Designing a nanobody against nuclear transport factor 2

The target was nuclear transport factor 2 from Mycobacteriales: MSFEPDVLQGFVQRYLDTVGGSSADEVAALYAEDATLEDPVGGGEVHIGRQAIAGFYKNLEGADVKAELLSFRAGGHEAAFLFAITVAGAMRIEPIEVMTFNGDGQITSMKAYWGPQNITQL

The starting nanobody, numbered sequentially along its chain, was: EVQLVESGGGLVQPGRSLTLSCAASGSISSLKWMGWYRQAPGKQRELVAAIYEDKAFYADSVKGRFTISRDNAKNSIYLQMNSLRPEDTALYYCARLSGFFGSSAYWGQGTQVTVSS

A model of the two together, with the target as the first chain:
């Protein structure tokens, strides 16, 4: 299954918009039921399933979160993108995320790549 | 599952200092992203300071006054609070942060800091 790059970018932009303005359940609904989330890769837990993914996003409810897409690449049913996220007005983080999508456009895998060198104190 | 327990709070006069401690029930060497939050009465819980390995980050309201530190050998993180102000009065919690959202599944009872004349 493959998507045109513009379609994948639309999925990514919807994800970024949803993270910045919606409930944890709404963000988790973008994921497939059995999806996985690793953030950051190599330093965090792997969250398996939509319920665990909703738990991951729960602490952002009510927080001032802003997300901006900086760079985007796509291939097949996968997207890799660099974005900036501002959390609680205190930190700006510039992760790279790689997402895989199923035929219904749901996220099946998300991996976020970042470390201390990608964090700016505001 | 690692349990985190806060201690070191108290009643202090403005301008004084306190050190908060956060003891873990197990090794914290694999817990790369940890921090301190606080919640004043009637307010939302807010991030105060965070530490990733040896790099520290602070909310603007405490920058220059508070210092977060980490001791993996003692399975602890600390918050040195200098030049305390009445607006620092809150219940303070330590937490493991997950991802860039700073999530924690476990909030203990916290440790109360009261800054009052």
């Amino acid at each position: 299954m493959s998507f045109e790059p513009d379609v994948l970018q639309g999925f990514v932009q919807r994800y970024l918009d949803t993270v910045g303005g919606s409930s944890a359940d709404e963000v988790a609904a973008l994921y497939a039921e059995d999806a996985t989330l690793e953030d950051p890769v190599g330093g965090g837990e792997v969250h398996i399933g939509r319920q665990a993914i909703a738990g991951f996003y729960k602490n952002l409810e009510g927080a001032d979160v802003k997300a901006e897409l900086l760079s985007f690449r796509a291939g097949g049913h996968e997207a890799a993108f660099l974005f900036a996220i501002t959390v609680a007005g205190a930190m700006r983080i510039e992760p790279i995320e790689v997402m895989t999508f199923n035929g219904d456009g749901q996220i099946t895998s998300m991996k976020a790549y970042w470390g201390p060198q990608n964090i700016t104190q505001l | 599952e690692v349990q985190l327990v806060e201690s070191g709070g108290g009643l202090v006069q403005p301008g004084r200092s306190l050190t908060l401690s956060c003891a873990a029930s197990g090794s914290i060497s694999s817990l790369k992203w940890m921090g301190w939050y606080r919640q004043a009465p009637g307010k939302q819980r807010e991030l105060v300071a965070a530490i990733y390995e040896d790099k520290a980050f602070y909310a603007d309201s405490v920058k220059g006054r508070f210092t977060i530190s980490r001791d993996n050998a003692k399975n602890s993180i600390y918050l040195q609070m200098n030049s305390l102000r009445p607006e620092d009065t809150a219940l303070y919690y330590c937490a493991r942060l997950s991802g860039f959202f700073g999530s924690s599944a476990y909030w203990g009872q916290g440790t109360q800091v009261t800054v009052s004349s």

All structures and binding outcomes here were predicted by modeling the interface, and none was measured.

The first candidate changed the binder's phenylalanine 100 to glutamate and phenylalanine 101 to leucine, both in CDR3, the third binding loop. It was predicted to bind more tightly than the starting design. Glu100 kept most of the ring's contacts, including the target's Ile85, Pro95 and Trp114, but sat near the like charges of target Asp39 and Glu97. Phe101 had touched only the target's Leu60, whereas Leu101 also reached Val19, Tyr57 and Ile85. This broader hydrophobic fit may have outweighed the repulsion, although neither change was tested alone. The candidate became the incumbent, the design on which further changes were made.

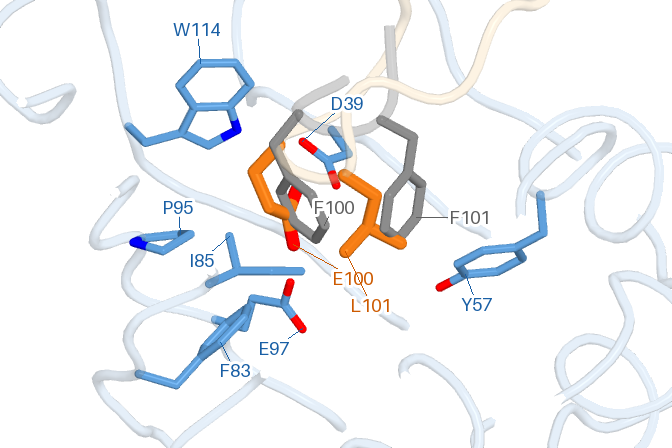
Phenylalanine 100 to glutamate and phenylalanine 101 to leucine, with old side chains gray, new ones orange, and target residues including Asp39, Tyr57 and Ile85 blue. In every panel, a dashed line is a polar contact in that particular model; the text follows the consensus of the predictions, so the two can differ.

Changing serine 98 to glutamine in CDR3 was predicted to improve binding. Both side chains lay against the target's Phe56, and binder Glu100 lost its contact with target Ile93. The longer glutamine may have covered the aromatic ring better, but the contacts offered no clear explanation. Gln98 was carried forward.

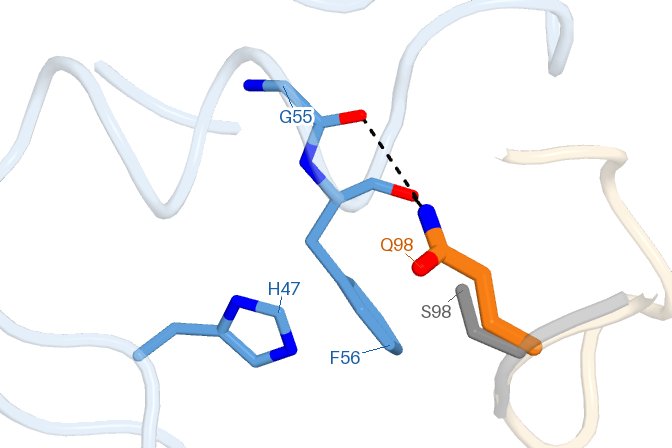
Serine 98 to glutamine, beside target His47, Gly55 and Phe56.

The next candidate changed glycine 102 to phenylalanine in CDR3 and was a poorer predicted binder than the incumbent. Glycine had made no lasting contact, while the ring reached the target's Val87, Met91 and Ile93. However, the binder's Trp33 and Ala50 lost target Met91, and its Leu47 shifted from target Ala88 to Met91. The new packing apparently came at the expense of existing packing, and the change was dropped.

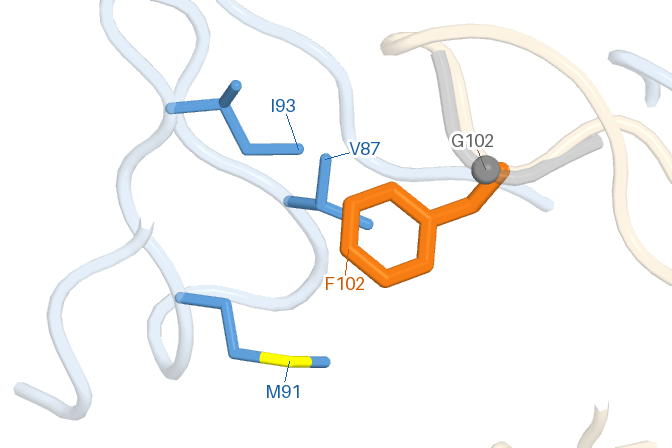
Glycine 102 to phenylalanine, with target Val87, Met91 and Ile93.

Tyrosine 52 to leucine in CDR2, combined with glycine 102 to phenylalanine, was predicted to be deleterious. Tyr52 had rested on the target's Trp114, Pro116 and Ile119, of which leucine retained only Pro116. Phe102 now extended to target Trp114 and Ile119, but binder Trp33 and Ala50 again lost target Met91. Contacts seemed to have been traded without benefit, and the incumbent stayed.

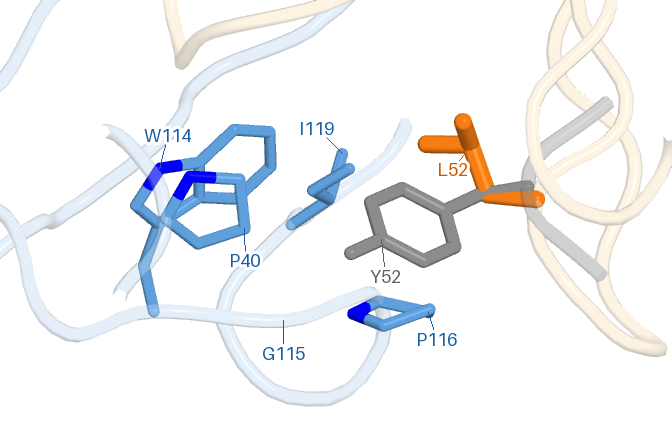
Tyrosine 52 to leucine, with target Trp114, Pro116 and Ile119.

With glycine 99 changed to aspartate and leucine 101 to asparagine, the nanobody was predicted to bind far more weakly. It could not be placed reliably on the target and was discarded. In the incumbent, Gly99 grazed the target's Asp39, and Leu101 occupied a hydrophobic patch. Either an added acid beside Asp39 or a polar amide in that patch could have been responsible.

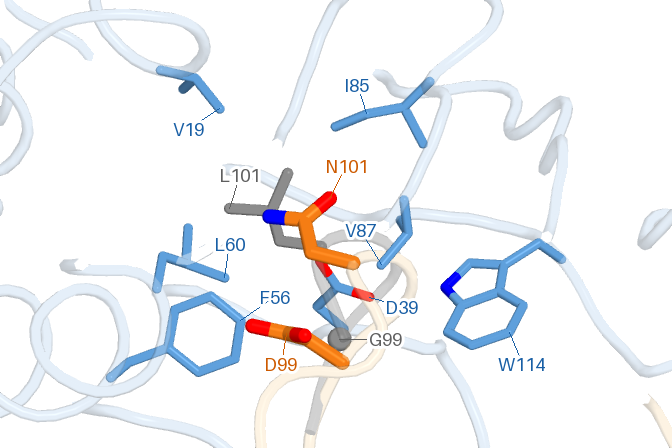
Glycine 99 to aspartate and leucine 101 to asparagine, with target Val19, Asp39, Phe56 and Ile85.

Arginine 96 to histidine with glycine 99 to proline, both in CDR3, was predicted to impair binding severely. No dependable complex emerged. Arg96 had formed a salt bridge with the target's Glu45, which the shorter, mostly uncharged histidine would struggle to keep, and proline may have distorted the loop where glycine allowed flexibility. Neither change was kept.

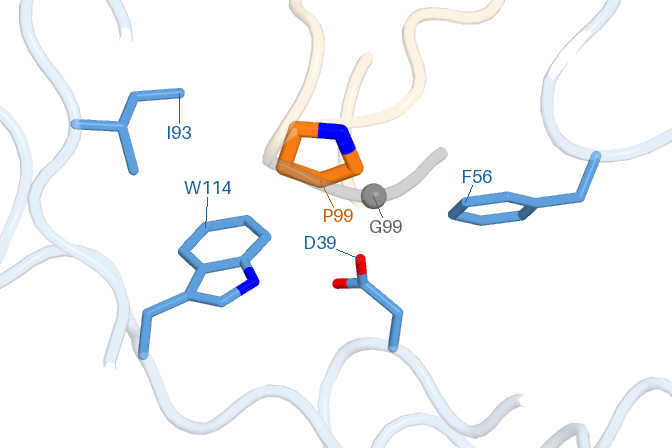
Glycine 99 to proline, near target Asp39, Phe56 and Trp114.

Tyrosine 52 to leucine was then tried alone and gave a poorer predicted binder. Leucine preserved the contacts with target Trp114, Pro116 and Ile119 and added Gly115, while the binder's Glu53 reached target Pro116 and its Ser103 reached target Leu60. These gains did not explain the result, though a flat aromatic ring may have suited this surface better. Tyr52 remained.

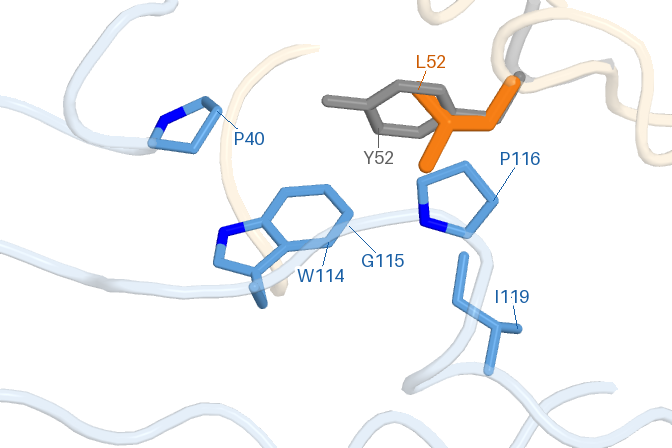
Tyrosine 52 to leucine, beside target Trp114, Gly115, Pro116 and Ile119.

Another candidate paired glycine 102 to phenylalanine with serine 103 to leucine, and it was predicted to bind more tightly. Ser103 had made a hydrogen bond to the backbone of target Phe56, whereas Leu103 lay against the target's Tyr57 and Leu60. Phe102 covered target Met91, Ile93, Trp114 and Ile119. The earlier losses around Met91 recurred, but binder Trp33 gained target Pro116, and the binder's framework Asp60 formed a backbone hydrogen bond with target Ala88. Since Phe102 alone had been deleterious in the same incumbent, Leu103 made the difference, perhaps by seating the loop on more hydrophobic surface. Whether it needed Phe102 was not tested. This candidate became the incumbent.

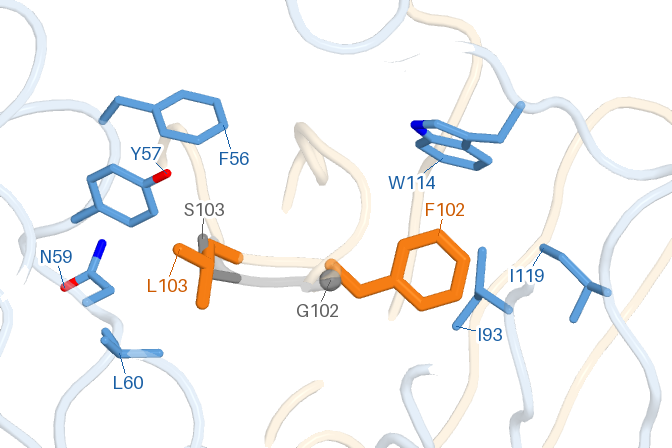
Glycine 102 to phenylalanine and serine 103 to leucine, with target Tyr57, Leu60, Ile93 and Trp114.

Changing lysine 55 to leucine in CDR2 and leucine 101 to tyrosine was predicted to be roughly neutral. Leu55 settled against the target's Pro116, which lysine had only brushed. Tyr101 kept target Val19, Tyr57 and Ile85, added Val65 and hydrogen-bonded to Tyr15, while binder Ser104 lost a hydrogen bond to target Asn59. Gains and losses may have canceled, and the incumbent was retained.

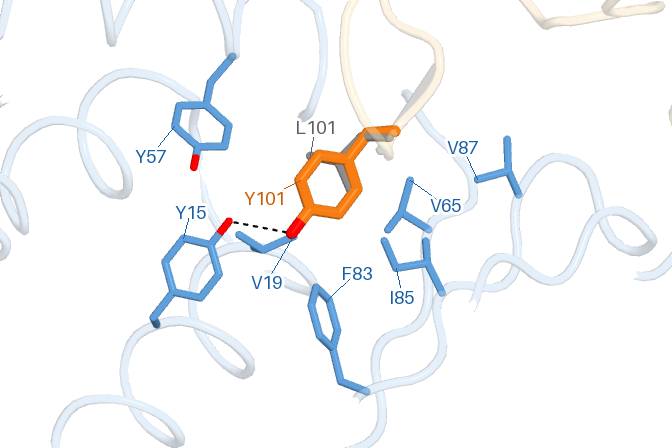
Leucine 101 to tyrosine, among target Tyr15, Val19, Tyr57, Val65 and Ile85.

Alanine 59 to tyrosine in CDR2 was predicted to impair binding. Alanine had lightly touched the target's Ala88, Ala90 and Met91, and tyrosine pressed on Ala88. Binder Lys55 gained a hydrogen bond to the backbone of target Pro116, but those from binder Asp60 to target Ala88 and from binder Lys63 to target Leu122 disappeared. The bulky ring may have pushed the framework away, and it was not adopted.

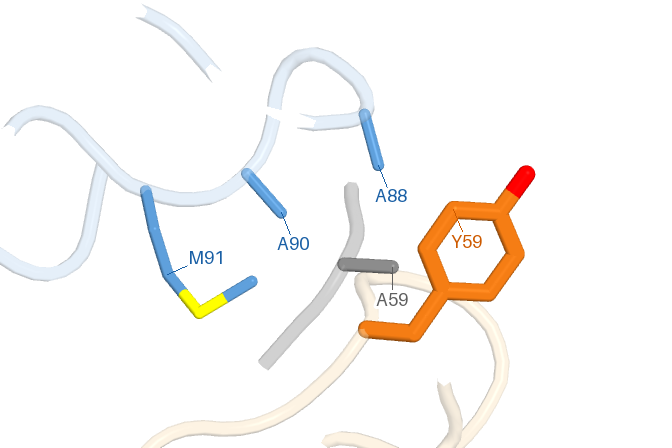
Alanine 59 to tyrosine, facing target Ala88, Ala90 and Met91.

Phenylalanine 102 to glutamate together with serine 104 to tyrosine produced a much poorer predicted binder. Its position on the target was uncertain, so only the old contacts offered clues. Glutamate would have put a charge on the nonpolar surface beneath Phe102, and tyrosine could have disrupted the hydrogen bonding between Ser104 and target Asn59. The incumbent stood.

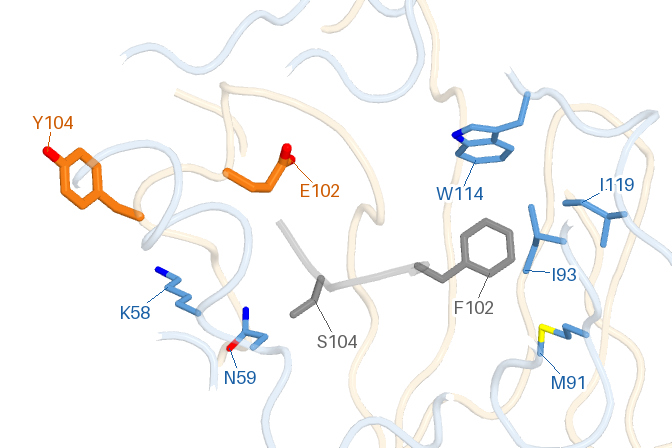
Phenylalanine 102 to glutamate and serine 104 to tyrosine, overlaid on the incumbent's pose near target Asn59, Met91, Ile93 and Trp114.

When glutamine 98 was changed to arginine, the nanobody was predicted to bind much more weakly. Arginine kept the contact with target Phe56 and added a salt bridge to target Glu45, already the partner of binder Arg96. Meanwhile, the hydrogen bonds from the binder's Asp60 and Lys63 were lost. The new pairing may have shifted the nanobody, although the contacts hardly accounted for so large an effect. Gln98 stayed.

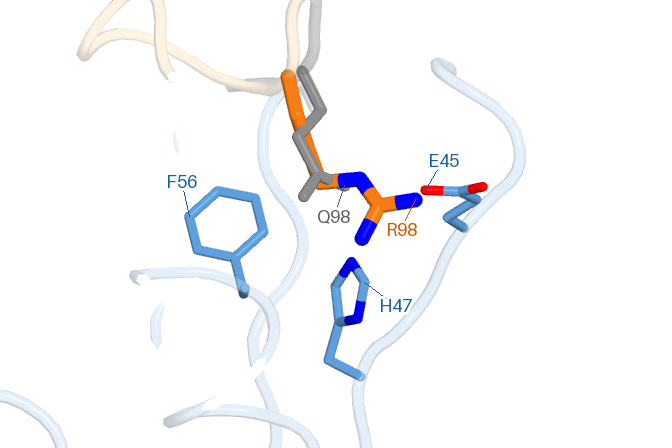
Glutamine 98 to arginine, with target Glu45, His47 and Phe56.

Alanine 59 to methionine was predicted to be deleterious. Methionine made fuller contact with the target's Ala88 and Ala90, but the binder's Asp60 and Lys63 lost their hydrogen bonds, just as with tyrosine. A flexible chain and a rigid ring had now behaved alike, suggesting that space here was limited. Alanine was kept.

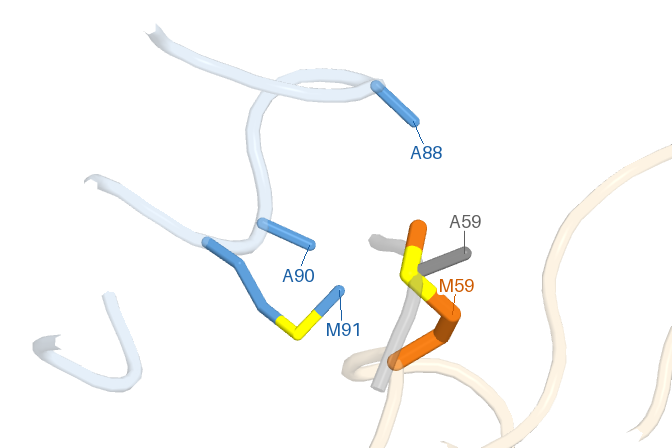
Alanine 59 to methionine, facing target Ala88, Ala90 and Met91.

A candidate changing phenylalanine 57 to leucine in CDR2 and leucine 101 to aspartate was a far poorer predicted binder. It yielded no trustworthy bound structure and was set aside. Phe57 had covered the target's Met91 and Ile119, and Leu101 its Val19, Tyr57 and Ile85. Burying aspartate in the latter patch would probably be costly, though losing the ring at 57 may also have mattered.

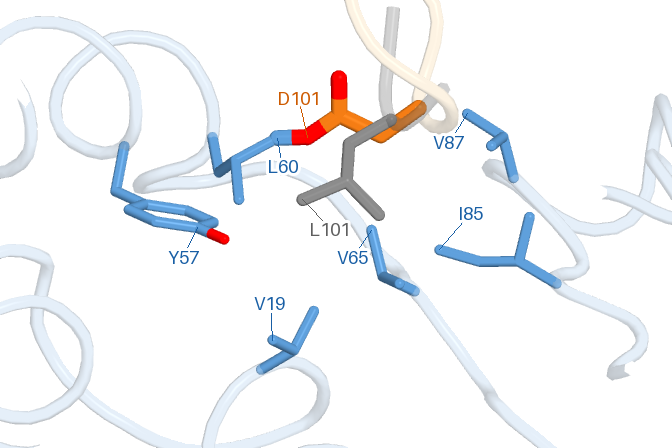
Leucine 101 to aspartate, among target Val19, Tyr57, Leu60 and Ile85.

Lysine 32 to glutamine in CDR1, with arginine 96 to tyrosine, was predicted to be strongly deleterious. Neither new residue held a steady contact, and binder Asp60 lost its bond to target Ala88. Lys32 had only skimmed the target's Gly42 and Gly43, so the missing salt bridge from Arg96 to target Glu45 was the likelier cause, though it was not isolated. The incumbent was unchanged.

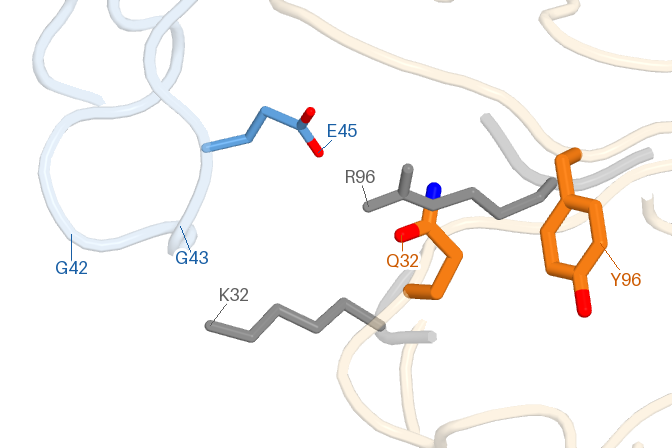
Lysine 32 to glutamine and arginine 96 to tyrosine, near target Gly42, Gly43 and Glu45.

Combining arginine 96 to tyrosine with glutamate 100 to leucine was predicted to impair binding greatly. The model found no convincing arrangement of the complex. Leucine removed the charge near the target's Asp39 and Glu97, but any relief may have been overwhelmed by losing the salt bridge to its Glu45. The separate effect of Leu100 remained unknown, and both changes were rejected.

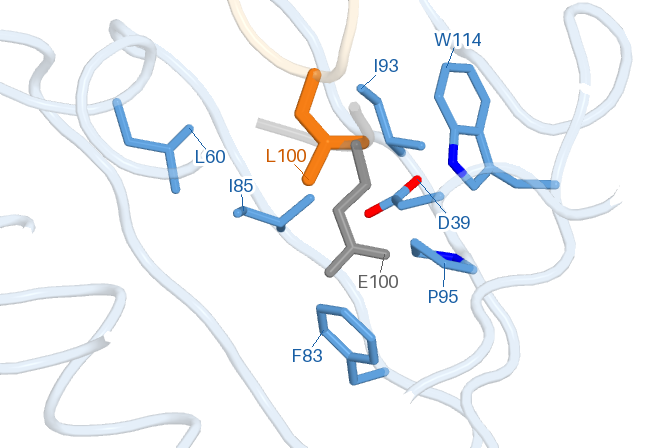
Glutamate 100 to leucine, with target Asp39, Ile85, Pro95 and Trp114.

The best design overall was the eighth candidate, which carried Gln98, Glu100, Leu101, Phe102 and Leu103 and was predicted to bind far more tightly than the starting nanobody.

Its sequence was: EVQLVESGGGLVQPGRSLTLSCAASGSISSLKWMGWYRQAPGKQRELVAAIYEDKAFYADSVKGRFTISRDNAKNSIYLQMNSLRPEDTALYYCARLQGELFLSAYWGQGTQVTVSS

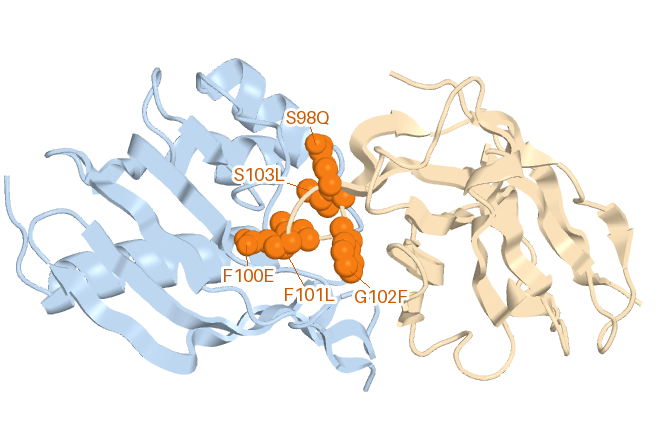
The final complex, with the target pale blue, the binder pale orange and the changed side chains shown as orange spheres.

Against this target, the predictions favored a hydrophobic stretch in CDR3: Leu101 on the target's Val19, Tyr57 and Ile85, Phe102 on its Met91, Ile93, Trp114 and Ile119, and Leu103 on its Tyr57 and Leu60. Phe102 was favored only alongside Leu103, and tyrosine appeared tolerable at 101. Around this stretch, the preferred binder had Arg96 paired with target Glu45, Gln98 on target Phe56, glycine at 99, and Ser104 hydrogen-bonded to target Asn59. Its Glu100 was accommodated despite nearby acids, without evidence that the charge itself helped. Outside CDR3, the predictions favored keeping the binder's aromatic Trp33, Tyr52 and Phe57, along with a small residue at 59 that preserved the framework hydrogen bonds. They disfavored bulk at 59, leucine at 52, arginine at 98, and every combination that replaced Arg96 or Gly99 or put an acidic or small polar side chain at 101 or 102.